# Substitutions in a nanobody against a Georgenia DUF4262 protein

The target, a DUF4262 domain-containing protein from Georgenia: MCWKCDGWSDEDIRKWFLDTIQAVGWAVCGVERGPNSPPFSYTVGLTRFHDHPELVMSGLDGPDAQPLLDELATHVREGHRYRAGDVITSFSSHRYQVLRVNNPRRLAMAQEIYGLRGARQVNGLQVVWSNHAGQWPWDPGWAEGRRTQELFGRPFPAAA

The starting nanobody, numbered sequentially along its chain: QVQLQESGGGLVQPGGSLRLSCAASGRTSSIISMSWFRQAPGKEREFVAVANLRPDRTFYADSVQGRFTVSRDDAKNTVYLQMNSLKPEDTAVYYCAIFEVSSGHYLEIYWGQGTQVTVSA

Every structure and every effect on binding described here is computed, not measured.

## I32->V and F59->H

Q: What follows from trimming a CDR1 side chain and making a CDR2 ring polar?

A: The mutant is predicted to bind better and becomes the parent. I32 only grazes target I13, whereas V32 packs against target W8 and forms a backbone hydrogen bond with it. Position 59 stays peripheral. The pose shifts, adding a salt bridge from binder R57 to target D12. The W8 contact plausibly helps, though neither substitution is tested alone.

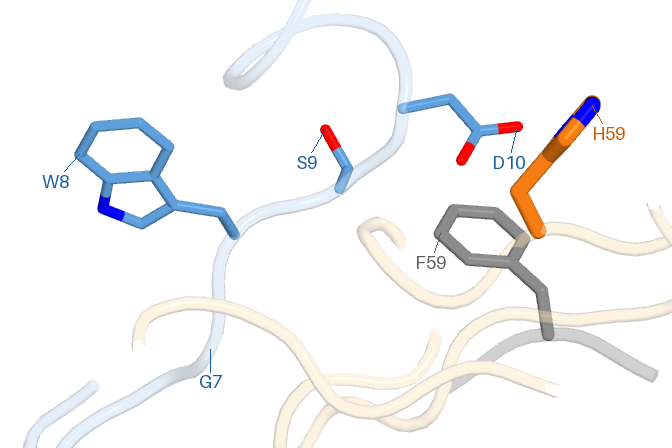
F59->H near target G7, W8, S9 and D10, with the old side chain gray, the new one orange and target residues blue. Each close-up shows one of several predicted models, with close polar atoms joined by dashes; the description keeps to bonds found in a majority of the models.

## T28->Y and V50->K

Q: How does the nanobody fare with a CDR1 tyrosine and a CDR2 lysine?

A: It is a poorer predicted binder, so the parent stays. Y28 merely brushes target W3, while K50 turns a faint contact with target D10 into a salt bridge. However, binder R57 loses its bridge to target D12 and binder F99 leaves target I13. Such losses may outweigh the new charge pair.

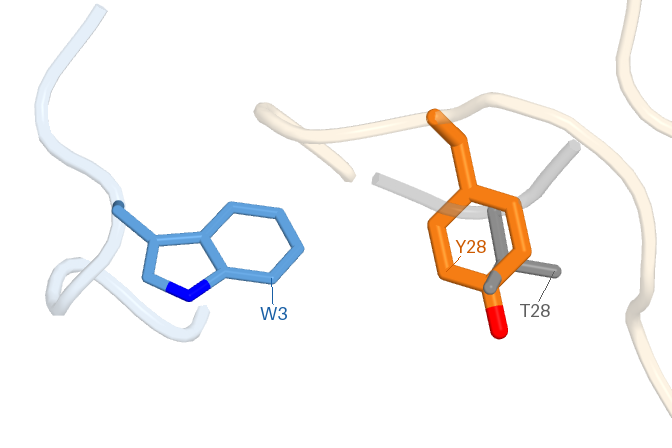
T28->Y beside target W3.

## S29->P, S30->Y and V101->P

Q: What do two prolines and a tyrosine do in CDR1 and CDR3?

A: The mutant is predicted to bind far worse and is dropped. It has no reliable pose. Neither serine steadily touches the target in the parent, but V101 lies against target W8 and W16. Proline may distort either loop.

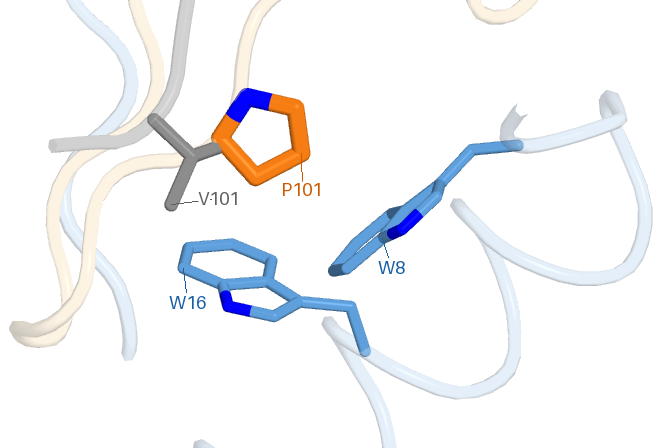
V101->P with target W8 and W16.

## E108->L and I109->S

Q: What if one CDR3 position turns hydrophobic and its neighbor polar?

A: This is a much poorer predicted binder, and the parent stands. The model cannot place it confidently. In the parent, E108 hydrogen-bonds to target Q66 but sits near the like-charged target E32. I109 packs on target C29 and pairs its backbone with target G30 and E32. Serine, being small and less suited to strands, may undermine that pairing.

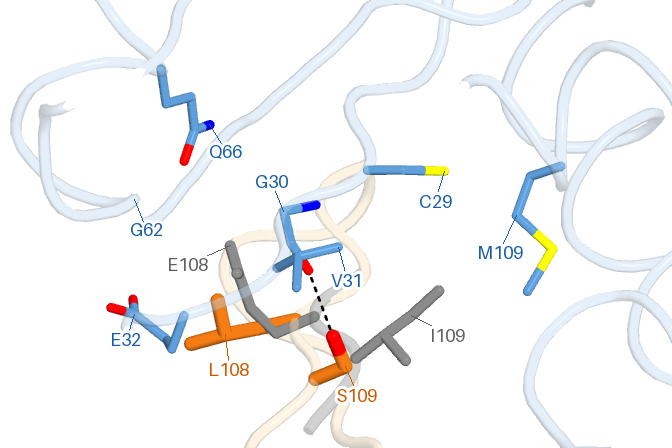
I109->S and E108->L among target C29, G30, V31, E32, G62, Q66 and M109.

## L53->V, G104->P and H105->W

Q: How does a smaller CDR2 residue combine with proline and tryptophan in CDR3?

A: The combination is predicted to bind far worse and is discarded. No trustworthy pose emerges. L53 and G104 make only glancing contacts in the parent, but H105 packs on target V24 and A27 and hydrogen-bonds to target D70 and the V28 backbone. Tryptophan may crowd this site, or proline may restrict the adjoining backbone.

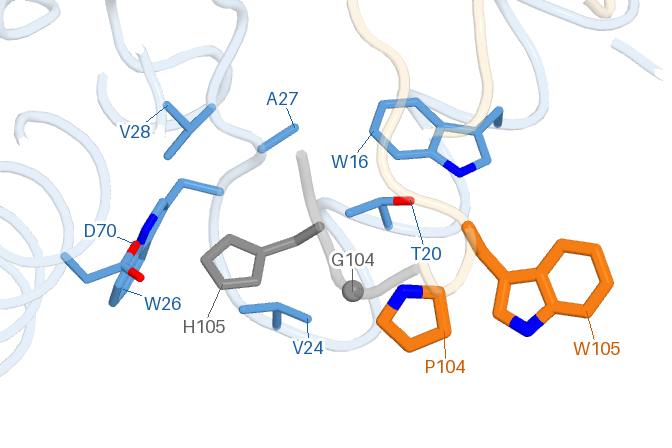
H105->W and G104->P, laid onto the parent's pose, with target W16, T20, V24, W26, A27, V28 and D70.

## S35->R, G104->N and Y106->L

Q: What comes of a CDR1 arginine alongside asparagine and leucine in CDR3?

A: The mutant is a better predicted binder, and all three substitutions carry forward. R35 forms a salt bridge with target D10, where serine had no steady contact. L106 gives up tyrosine's hydrogen bond to target D70, keeps its packing on target V28 and Q66, and adds G62 and P63. N104 touches the target only lightly. The charge pair and the broader packing could both contribute.

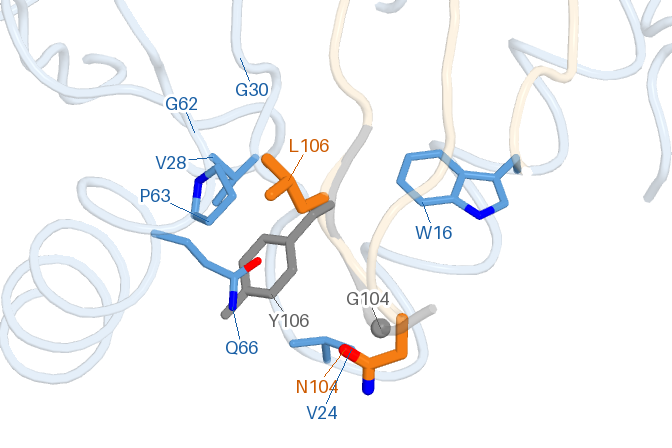
Y106->L and G104->N with target W16, V24, V28, G30, G62, P63 and Q66.

## S103->G and I109->V

Q: What is the effect of shortening two CDR3 side chains?

A: The nanobody is predicted to bind much worse, so both are rejected. G103 lacks serine's hydrogen bond to target Q66. V109 loses isoleucine's packing on target C29 and M109, and its backbone bonds to target G30 and E32 fade to faint contact. Valine may be too short here, although glycine could also loosen the loop.

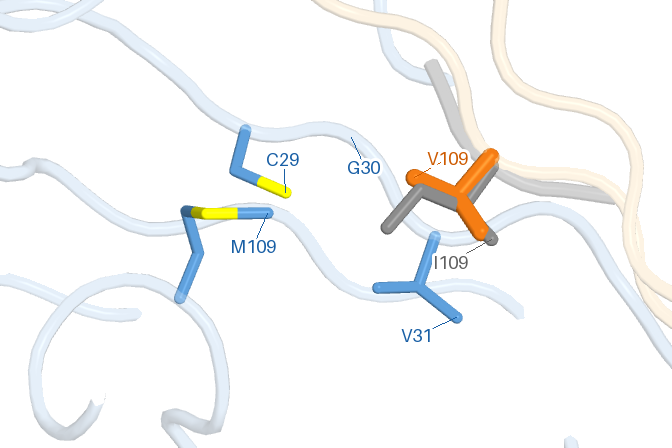
I109->V with target C29, G30, V31 and M109.

## S29->Q, V32->M and L106->Y

Q: How do two longer CDR1 residues fare with tyrosine restored at 106?

A: They give a far poorer predicted binder, leaving the parent unchanged. Q29 has no steady contact. M32 still packs on target W8 but loses valine's backbone bond to it and the contact with target M1. Y106 regains target D70 at the expense of G62 and P63. Earlier parents accommodate that tyrosine, so a disturbed CDR1 may account for part of the drop.

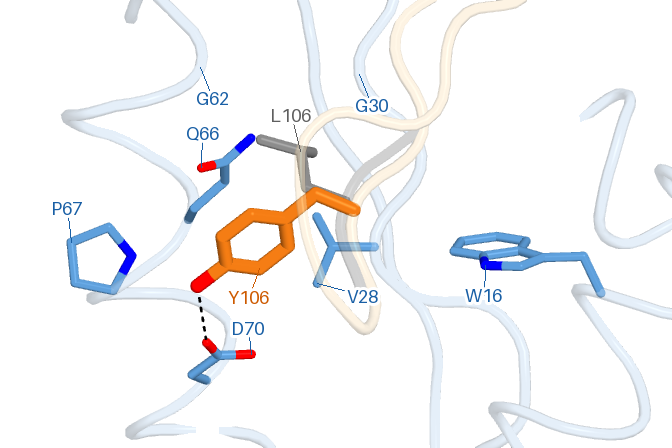
L106->Y with target W16, V28, G30, G62, Q66, P67 and D70.

## L107->P and E108->Y

Q: What happens with proline and tyrosine side by side in CDR3?

A: The mutant is predicted to bind far worse and is set aside. Its pose is uncertain. In the parent, E108 lies against target E32 and P63, while L107 packs on target W16 and F17 and pairs its backbone with target V28 and G30. Proline has no amide hydrogen to donate, so it probably disrupts this pairing.

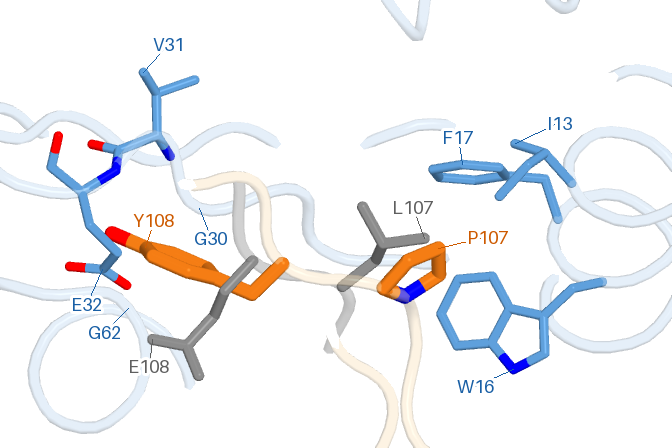
L107->P and E108->Y, laid onto the parent's pose, with target I13, W16, F17, G30, V31, E32 and G62.

## E100->Q and E108->L

Q: What does removing two negative charges from CDR3 do?

A: It yields a better predicted binder, which becomes the parent. Position 100 has no steady contact before or after. L108 packs on target G30 and E32, probably relieving the repulsion between two glutamates. In CDR2, binder N52 gains a backbone bond to target G7, and binder L53 packs on target G7 and S9. This result suggests that I109->S was the main liability when it accompanied E108->L earlier.

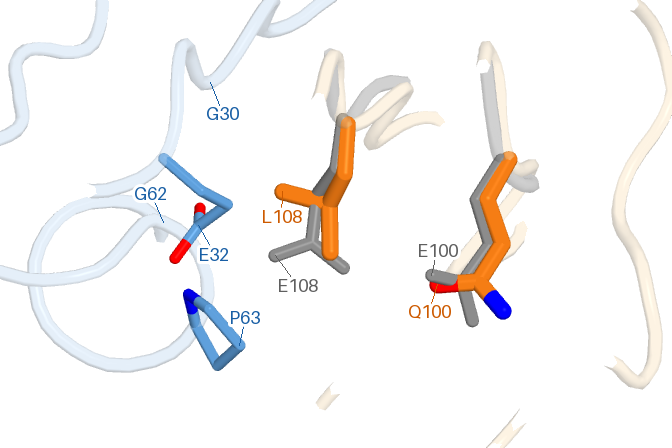
E108->L and E100->Q with target G30, E32, G62 and P63.

## I31->F and Y110->T

Q: What if CDR1 gains an aromatic ring while CDR3 loses one?

A: The mutant is predicted to bind worse and is not kept. F31 packs on target W3, whereas isoleucine only skims target M1. T110 retains little of tyrosine's packing on target E32, and binder N52 and L53 lose their newly gained contacts. The added ring apparently does not compensate.

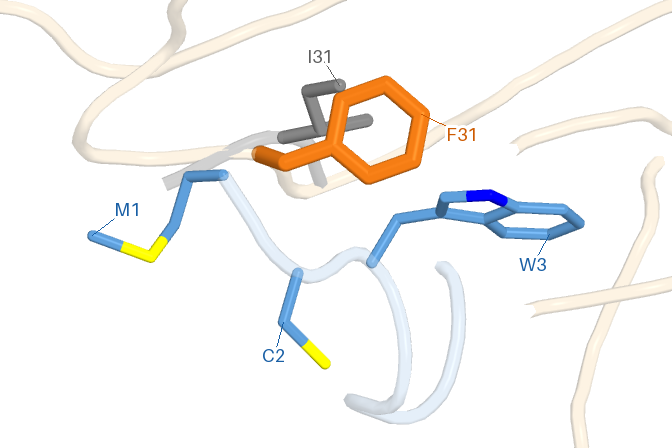
I31->F beside target M1, C2 and W3.

## H105->G and I109->Y

Q: How does CDR3 respond to losing one side chain and enlarging another?

A: The result is a much poorer predicted binder, and the parent remains. G105 loses histidine's packing on target V24, Q66 and D70, along with the hydrogen bond to D70. Y109 touches target V31 instead of C29 and M109. Both positions keep their backbone bonds, which suggests that strand pairing also needs well-fitting side chains.

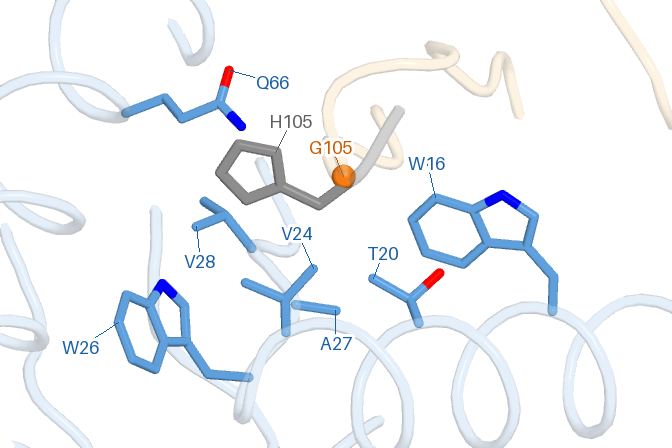
H105->G with target W16, T20, V24, W26, A27, V28 and Q66.

## R35->G and L107->Q

Q: What follows from a glycine in CDR1 and a glutamine in CDR3?

A: This mutant is predicted to bind far worse and is dropped. G35 cannot form arginine's salt bridge with target D10. Q107 keeps leucine's contacts but sets a polar amide against target W16 and F17, likely at a cost in lost hydration. The pose also shifts, and binder V32 and N52 lose their backbone bonds to target W8 and G7.

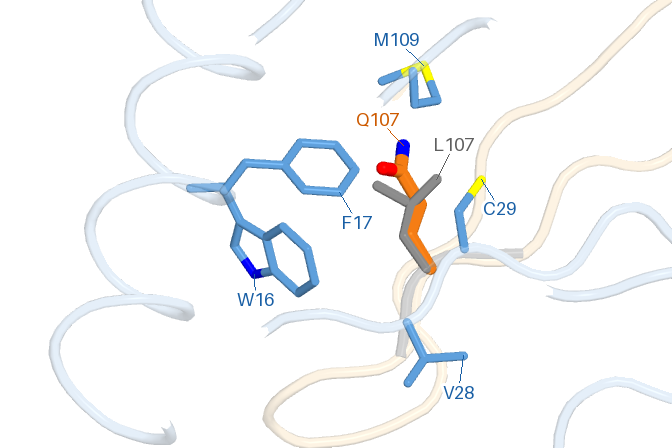
L107->Q with target W16, F17, V28, C29 and M109.

## N52->Y and L107->K

Q: How does tyrosine in CDR2 work with lysine in CDR3?

A: The pair makes a far poorer predicted binder and is rejected. No dependable pose is found. Lysine would bring a charge to the aromatic target W16 and F17, where leucine sits, and tyrosine could disturb N52's backbone bond to target G7. All three replacements of L107 fit a preference for a nonpolar, strand-compatible residue, though none is isolated.

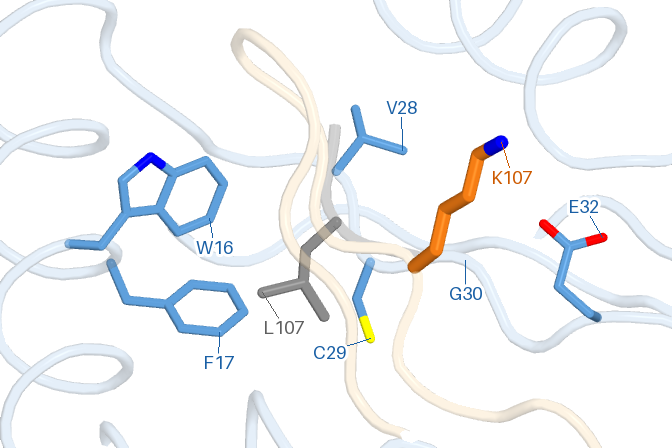
L107->K with target W16, F17, V28, C29, G30 and E32.

## R54->F and L106->S

Q: What if a charged CDR2 residue turns aromatic and a CDR3 leucine turns polar?

A: The nanobody is predicted to bind much worse, so the parent is kept. R54 packs on target D6 and forms a salt bridge and a hydrogen bond with it, whereas F54 makes no steady contact. S106 hydrogen-bonds to target Q66 but loses leucine's packing on target V28, P63 and Q66. Either loss could explain the decline.

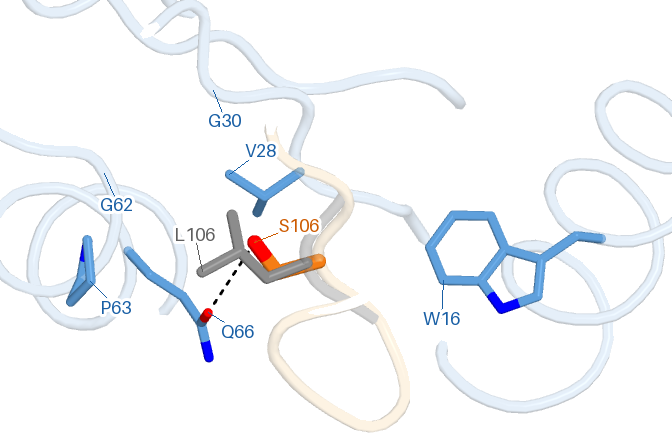
L106->S with target W16, V28, G30, G62, P63 and Q66.

## S30->Y, F99->H and V101->Q

Q: What do a CDR1 tyrosine and two more polar CDR3 residues do?

A: The mutant is a poorer predicted binder and is not carried forward. Position 30 stays out of steady contact. H99 keeps target I13 but loses M109, and Q101 keeps target W16 but loses W8. These largely nonpolar partners probably suit phenylalanine and valine better.

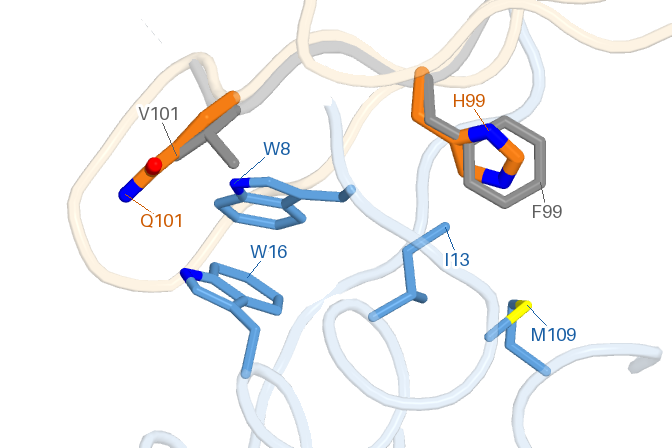
V101->Q and F99->H with target W8, I13, W16 and M109.

## The resulting design and the target's preferences

The best design carries I32->V, S35->R, F59->H, E100->Q, G104->N, Y106->L and E108->L. It is predicted to bind far better than the starting nanobody, with a confidently modelled interface.

Its sequence: QVQLQESGGGLVQPGGSLRLSCAASGRTSSIVSMRWFRQAPGKEREFVAVANLRPDRTHYADSVQGRFTVSRDDAKNTVYLQMNSLKPEDTAVYYCAIFQVSSNHLLLIYWGQGTQVTVSA

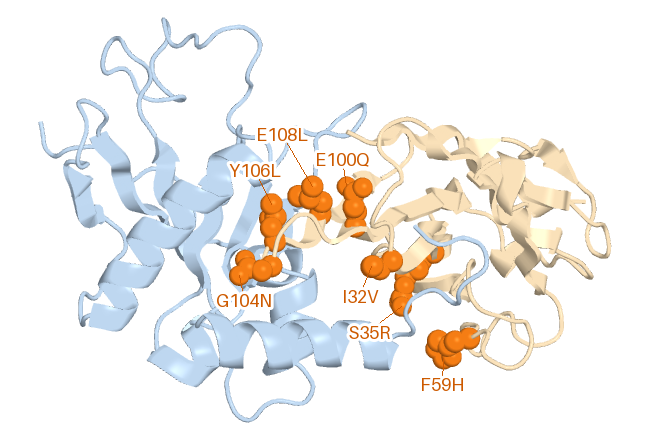
The final complex, with the target pale blue, the binder pale orange and side chains that differ from the start as orange spheres.

Because substitutions come in groups, preferences at single positions are inferences. The predictions favor a CDR3 whose backbone at 105, 107 and 109 pairs with target V28, G30 and E32. Around that strand they favor nonpolar side chains: binder L106 on target V28 and P63, L107 on W16 and F17, I109 on C29 and M109, F99 on I13 and M109, and V101 on W8 and W16. Binder H105 and S103 supply hydrogen bonds to target D70 and Q66, while uncharged L108 and aromatic Y110 lie against target E32.

Near the target's N-terminus, the predictions favor arginines at binder 35, 54 and 57 facing target D10, D6 and D12, with backbone bonds from binder V32 and N52 to target W8 and G7. They disfavor proline in CDR3, polar residues at 107, smaller or bulkier replacements for H105 and I109, an acid at 108, and new contacts that come at the expense of established ones.